# Mutating a minibinder against a HigA antidote protein

The target is the addiction module antidote protein, HigA family, from Burkholderiales.

Target sequence: MFKNGMRPIHPGEILVEDYIKPMGVSVRAVSLALHVPYSRLSEITKGERGVSADTALRLERYFGSEAQGWLNLQSAYDLRIAEMSAGKAIAKAIKPLASTT

Starting binder sequence: SREELFEELKRKMKEFIREHYPEYVEALEELKKRGASEKEYDAVHYDFFMYARESLKPHRKALRKLGIVLLPFMKEVKEELKEEV

Folding the sequences together gives this model.
């Protein structure tokens, strides 16, 4: 619930800043190591594609980072995007169950 | 030793969180009081991690020089805070 004032951060940014850049590997080298198309990994690093469960398991194997952690980061991003795009409309349209009794 | 350094780094991060992000500590306290699931703890933790990313940047850089990745480090910090609250 720490959502105010911050831009949504895609898991691809975490992958680049916390893993790829510090470890000195190229995106292409990582895609080869994960056995995935370069386009999949490149799009993730650019924030154009989400981290799927399949990708999360491959990242866990290669980098040692928990697959569930990647999925949690993806869920946090998706929620933030949805709040920014539709949050007001949802709040206006839908009353909490407690307030309708 | 490296183990002592790692424990010192966690202690300092917990102090930083308690000073600058008491609302995160309060959220962990509330979750513990109501017997929340691990999934609920994870949701609060990863939301905090993304929220605090800019203020954690100097810590990430310092940890990186020691070969420590911020993301798993912060999860260990959360587990210790969870036990302490």
């Amino acid at each position: 619930m720490f959502k105010n004032g911050m831009r949504p951060i895609h898991p691809g940014e975490i992958l680049v800043e916390d893993y790829i850049k510090p470890m000195g590997v190229s995106v292409r080298a990582v895609s080869l190591a994960l056995h995935v198309p370069y386009s999949r990994l490149s799009e993730i690093t650019k924030g154009e594609r989400g981290v799927s469960a399949d990708t999360a398991l491959r990242l866990e194997r290669y980098f040692g980072s928990e697959a569930q952690g990647w999925l949690n980061l993806q869920s946090a991003y998706d929620l933030r995007i949805a709040e920014m795009s539709a949050g007001k409309a949802i709040a206006k349209a839908i009353k909490p169950l407690a307030s309708t009794t | 030793s490296r183990e002592e350094l790692f424990e010192e780094l966690k202690r300092k991060m917990k102090e930083f969180i308690r000073e600058h992000y008491p609302e995160y500590v309060e959220a962990l306290e509330e979750l513990k009081k109501r017997g929340a699931s691990e999934k609920e703890y994870d949701a609060v933790h990863y939301d905090f991690f993304m929220y605090a990313r800019e203020s954690l940047k100097p810590h990430r850089k310092a940890l990186r020089k020691l070969g420590i990745v911020l993301l798993p480090f912060m999860k260990e910090v959360k587990e210790e805070l969870k036990e302490e609250v």

Nothing here is measured: all structures and outcomes are computed predictions.

## 1. p.Glu23His and p.Tyr51Phe

Binder Glu23 (helix 2) and Tyr51 (helix 3) both rest against target Phe2. The mutant is predicted to bind much more weakly than its parent, the starting design, and cannot be placed reliably. Either mutation might disturb the packing around target Phe2.

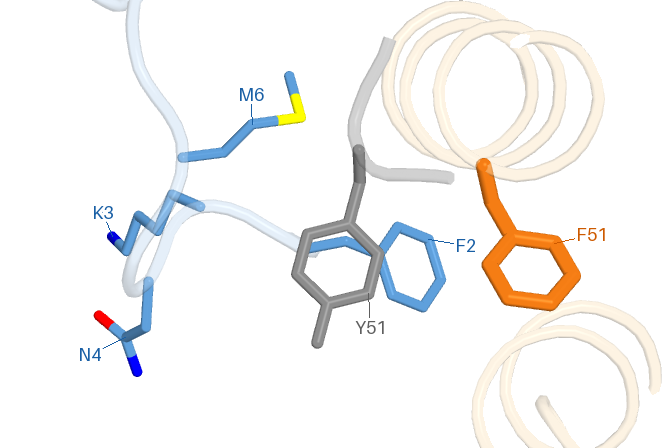
p.Tyr51Phe laid onto the parent's pose, with the old side chain gray, the new one orange, and target Phe2, Lys3, Asn4 and Met6 blue. Dashes in these pictures mark polar contacts in a single prediction; the text counts only contacts that most of the models share.

## 2. p.Tyr24Thr and p.Ala52Phe

Binder Tyr24 (helix 2) also touches target Phe2, while the binder's Ala52 (helix 3) has no consistent target contact. The predicted effect is negative, with an uncertain binding mode. Losing an aromatic partner for target Phe2 could explain this, as could crowding within the binder.

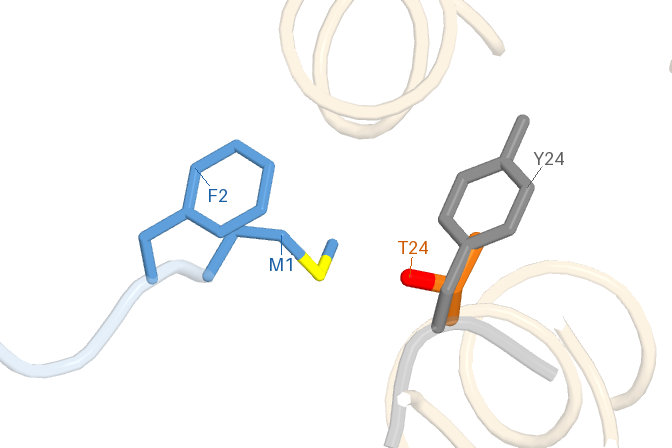
p.Tyr24Thr beside target Met1 and Phe2.

## 3. p.Phe49Ile

Binder Phe49, in helix 3, lies against target Ile14 and Leu73. The mutant is far less likely to bind, by the model, and finds no convincing placement. Isoleucine is still hydrophobic, so the ring's reach and shape probably matter.

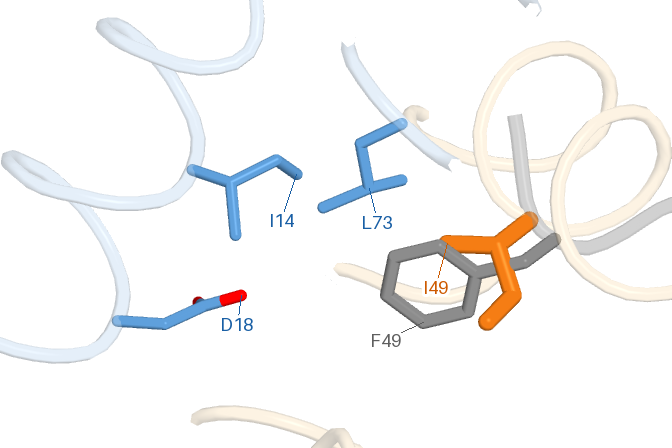
p.Phe49Ile with target Ile14, Asp18 and Leu73.

## 4. p.Arg53Tyr

Binder Arg53, in helix 3, contacts target Ile9 and Ile14 and forms salt bridges with target Glu13 and Asp18. Predicted affinity is much higher, and this mutant becomes the parent.

Tyrosine keeps both isoleucine contacts and lies against target Asp18, hydrogen bonding to it. A rigid ring may cover this nonpolar patch well enough to outweigh the lost salt bridges. Nearby, binder Met50 reaches target Tyr77, and binder Glu54 pairs with target Arg7 while approaching the target's like-charged Glu13.

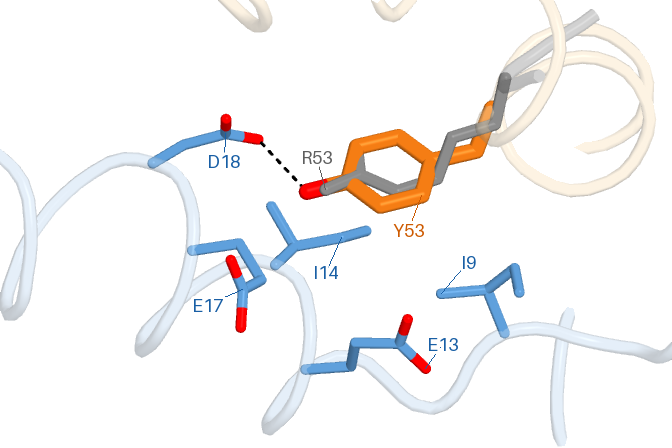
p.Arg53Tyr with target Ile9, Glu13, Ile14 and Asp18.

## 5. p.Glu23Arg and p.Asp42Leu

Binder Glu23 touches target Phe2, and binder Asp42 (helix 3) grazes target Asn72. The pair is predicted to be strongly deleterious, leaving no dependable complex. Both mutations remove a negative charge, but their effects cannot be separated.

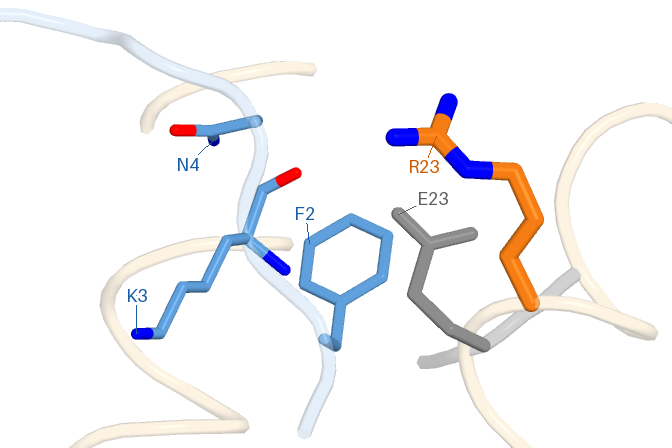
p.Glu23Arg near target Phe2, Lys3 and Asn4.

## 6. p.Glu23Asn and p.Tyr51Trp

Binder Glu23 meets target Phe2. Binder Tyr51 lies along target Phe2, Lys3, Asn4 and Met6, hydrogen bonding to that asparagine's backbone. Predicted affinity is far lower, and the placement is unreliable. Tryptophan is bulkier and lacks the hydroxyl, so it may fit poorly, though p.Glu23Asn could also contribute.

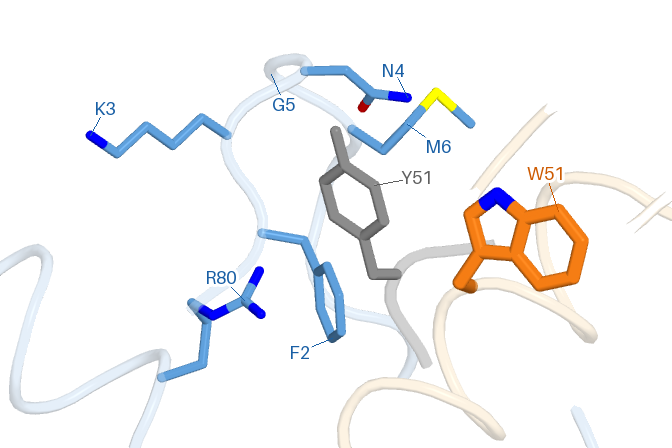
p.Tyr51Trp laid onto the parent's pose, with target Phe2 through Met6 and Arg80.

## 7. p.Met50Val and p.Leu70Pro

Binder Met50 (helix 3) contacts target Ile9, Ala76 and Tyr77, while binder Leu70 (helix 4) brushes target Asp18. The mutant is predicted to bind more tightly, and both mutations are carried forward.

Valine retains target Ile9, and proline settles against target Asp18. That aspartate gains a contact with binder Arg64 but loses its packing and hydrogen bond with binder Tyr53. Binder Val44 reaches target Met1, and binder Asp42 approaches the target's like-charged Glu66. Proline may stiffen the start of helix 4, but neither mutation is tested alone.

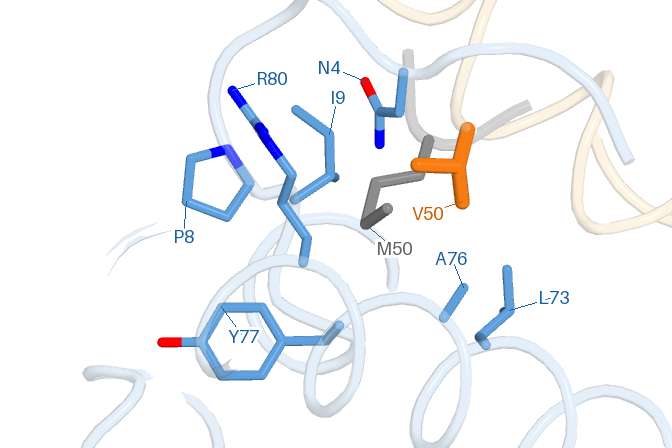
p.Met50Val with target Ile9, Leu73, Ala76 and Tyr77.

## 8. p.Asp47Glu and p.Val69Thr

Binder Asp47 (helix 3) touches target Met1, and binder Val69, in a loop, rests on target Tyr19. The predicted effect is strongly negative. Both contacts persist and glutamate also reaches target Phe2, but binder Val44 loses target Met1. One possible cost is burying threonine's hydroxyl where a methyl group sat.

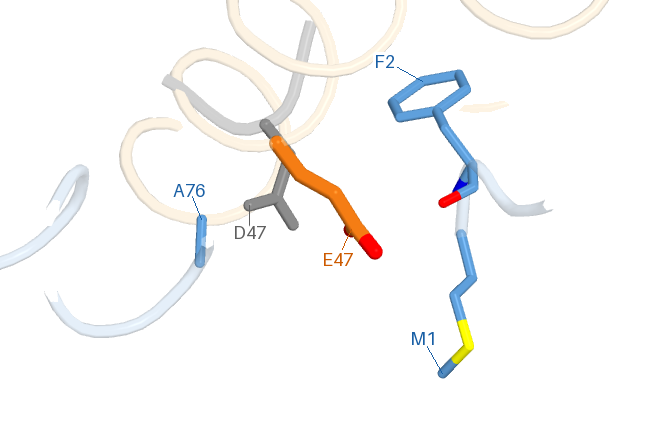
p.Asp47Glu with target Met1, Phe2 and Ala76.

## 9. p.Glu23Asp and p.Val69Thr

The binder's Glu23 and Val69 contact target Phe2 and Tyr19, respectively. By the model, this mutant is much less likely to bind. The shorter aspartate hardly reaches target Phe2, threonine stays on target Tyr19, and binder Val44 again leaves target Met1. Sharing p.Val69Thr with mutant 8 casts suspicion on threonine without isolating it.

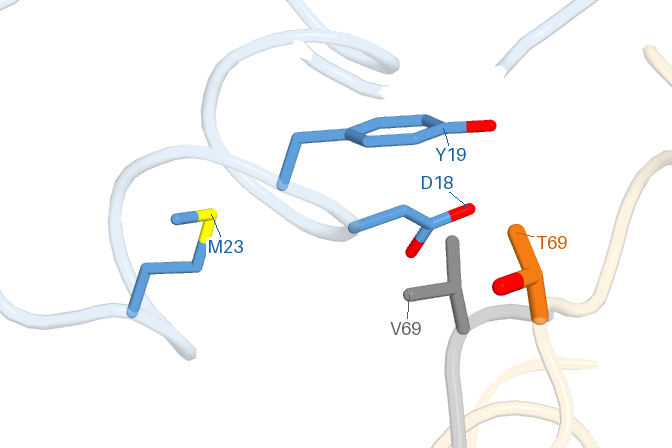
p.Val69Thr beside target Asp18, Tyr19 and Met23.

## 10. p.Asp42Glu and p.Val50Ile

Binder Asp42 sits near target Glu66, and binder Val50 touches target Ile9. Binding is predicted to be far weaker, with no trustworthy arrangement of the chains. Each side chain grows by just one carbon, and the cause is unclear.

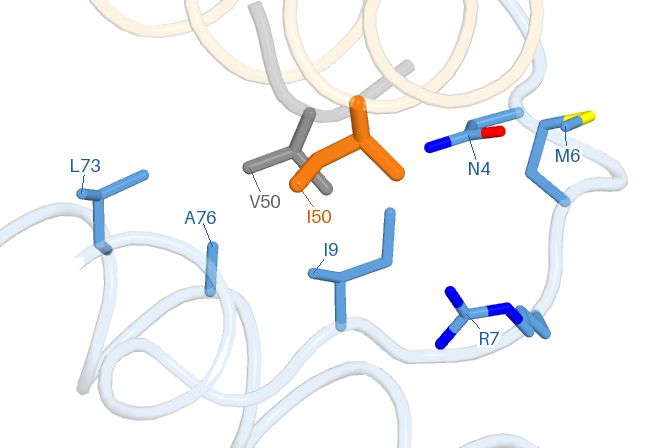
p.Val50Ile with target Met6, Ile9, Leu73 and Ala76.

## 11. p.Ala43Leu and p.Tyr46His

In helix 3, binder Ala43 skims target Met1 and Asn72, while binder Tyr46 covers target Gly69, Asn72 and Leu73. The combination is predicted to be highly deleterious, and the complex is poorly defined. The smaller, more polar histidine may cover that helix less well, or leucine may crowd it.

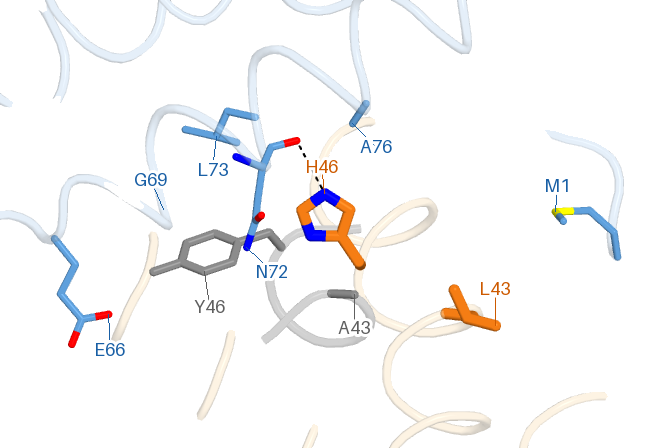
p.Tyr46His and p.Ala43Leu with target Met1, Gly69, Asn72 and Leu73.

## 12. p.Phe73Ala

Binder Phe73, in helix 4, makes no lasting contact with the target. Predicted affinity is much lower. Alanine makes none either, yet binder Val44 and Arg64 lose their packing against target Met1 and Asp18, respectively. The ring probably supports the binder's own fold, positioning other side chains.

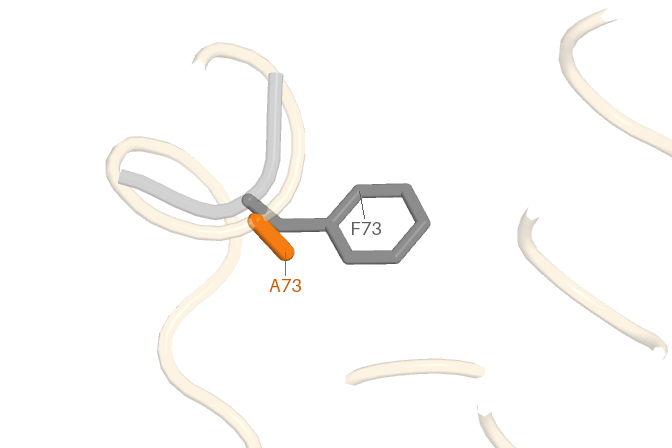
p.Phe73Ala, with no target residue close enough to draw.

## 13. p.Glu54Asp and p.Pro72Asp

Binder Glu54 (helix 3) forms a salt bridge with target Arg7 but lies near target Glu13. Binder Pro72 (helix 4) lightly contacts target Tyr19 and Ser65. The predicted effect is positive, making this the new parent.

Binder Asp54 keeps the bridge without the close like charge, and binder Asp72 hydrogen bonds to target Ser65. Binder Tyr53 regains target Asp18 and binder Leu71 meets target Leu73, while binder Asp47 leaves target Met1. Reduced repulsion, the new hydrogen bond, or both could be responsible.

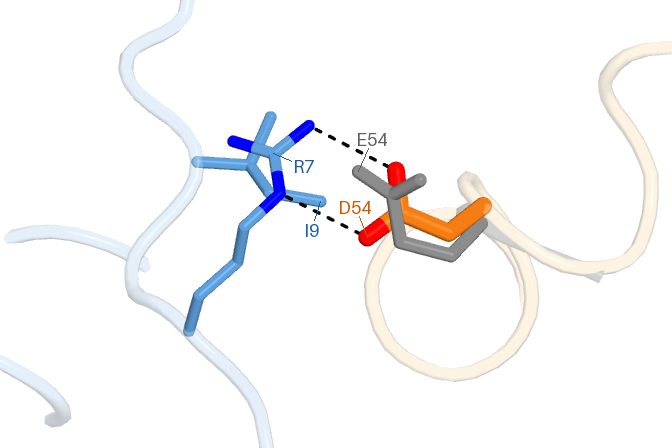
p.Glu54Asp beside target Arg7 and Ile9.

## 14. p.Asp42Tyr

Binder Asp42 still lies close to the target's negatively charged Glu66. The mutant is far less likely to bind, by the model, and its position is unresolved. Removing a like charge might be expected to help, so the contacts do not explain this.

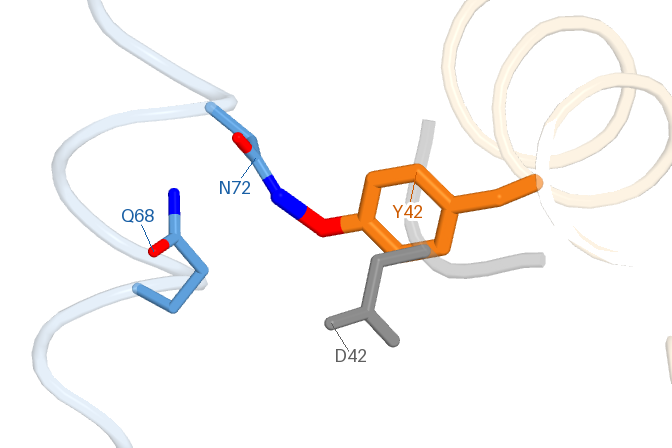
p.Asp42Tyr near target Gln68 and Asn72.

## 15. p.Asp42Pro and p.Val50Ile

Binder Asp42 neighbours target Glu66, and binder Val50 now only grazes target Ile9, Leu73 and Ala76. The mutant is predicted to bind much more weakly.

Proline has no steady partner, while isoleucine engages target Ile9, Ile14 and Leu73. The binder shifts: its Tyr46 loses target Gly69 and Leu73, its Phe49 loses target Ile14, and its Leu71 gains target Gly69. Proline may distort helix 3, or isoleucine may displace it.

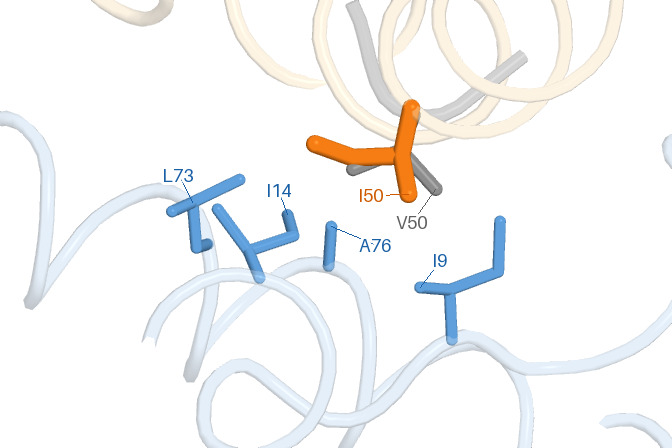
p.Val50Ile with target Ile9, Ile14, Leu73 and Ala76.

## 16. p.Val69Leu

The binder's loop residue Val69 sits against target Tyr19. The predicted effect is strongly negative. Leucine keeps that contact, but binder Arg64 loses its packing against target Glu17 and its salt bridge with target Asp18. Binder Asp42 also moves away from target Glu66. The extra bulk probably alters how the loop seats.

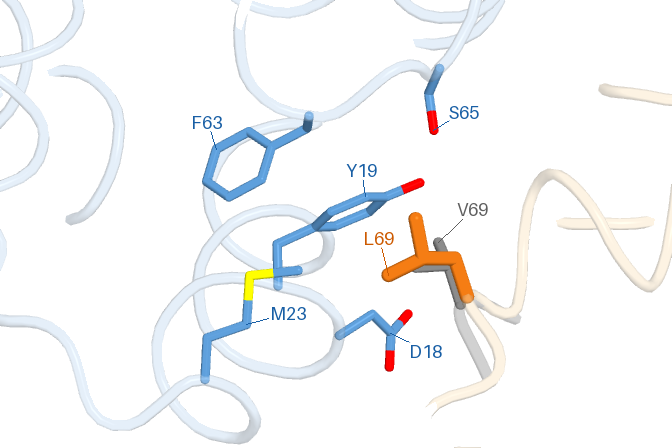
p.Val69Leu with target Asp18, Tyr19, Met23 and Phe63.

## 17. p.Asp47Phe and p.Val50Leu

Binder Asp47 brushes target Phe2 and Ala76, while binder Val50 skims target Ile9, Leu73 and Ala76. The pair is predicted to be roughly neutral, so the parent stays. Phenylalanine lies against target Phe2, leucine meets target Ile9 and Leu73, and binder Asp42 leaves target Glu66. These positions may tolerate nonpolar bulk, or opposing effects may cancel.

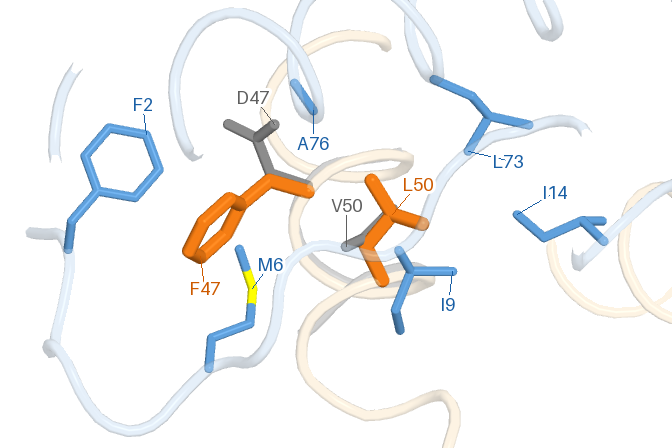
p.Val50Leu and p.Asp47Phe with target Phe2, Ile9, Leu73 and Ala76.

## 18. p.Tyr46Gln and p.Lys75Glu

Binder Tyr46 covers target Gly69, Asn72 and Leu73, and binder Lys75 (helix 4) forms a salt bridge with target Glu66. Predicted affinity is far lower, and no clear binding mode emerges. Losing the ring and reversing the charge are both plausible causes.

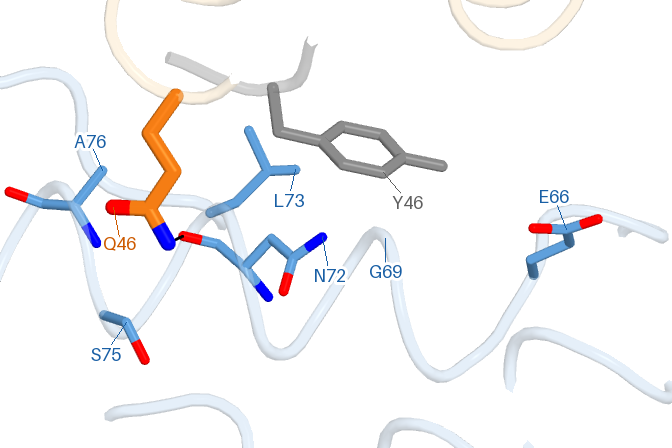
p.Tyr46Gln with target Glu66, Gly69, Asn72 and Leu73.

## The best design and what the predictions favor

Mutant 13 is the best overall and is predicted to bind far more tightly than the starting design. It carries p.Met50Val, p.Arg53Tyr, p.Glu54Asp, p.Leu70Pro and p.Pro72Asp.

Final binder sequence: SREELFEELKRKMKEFIREHYPEYVEALEELKKRGASEKEYDAVHYDFFVYAYDSLKPHRKALRKLGIVPLDFMKEVKEELKEEV

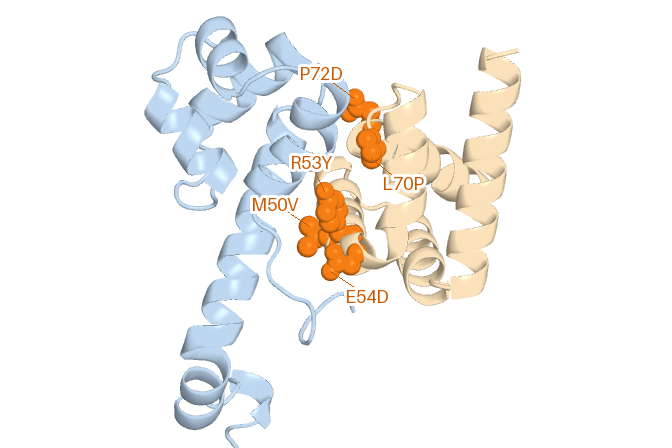
The final complex, with the target pale blue, the binder pale orange and side chains that differ from the start as orange spheres.

The predictions favor an aromatic face on binder helix 3: Tyr46 against target Gly69, Asn72 and Leu73, Phe49 against target Ile14, and Tyr53 across target Ile9, Ile14 and Asp18. Single mutations support the last two. The binder's Glu23, Tyr24, Phe48 and Tyr51 gather around target Phe2.

Around this face, the favored design uses complementary polar groups: binder Asp54 with target Arg7, binder Arg60 and Arg64 with target Asp18, binder Asp72 with target Ser65, and binder Lys75 with target Glu66. Compact side chains, the binder's Val69 and Pro70, sit against target Tyr19 and Asp18.

The predictions argue against removing the binder's interface rings or its Phe73, and against enlarging its Val69 or, less certainly, making it polar. They also favor keeping binder Asp42 despite the nearby like charge: every mutant replacing it has much lower predicted affinity, although only tyrosine is tested alone.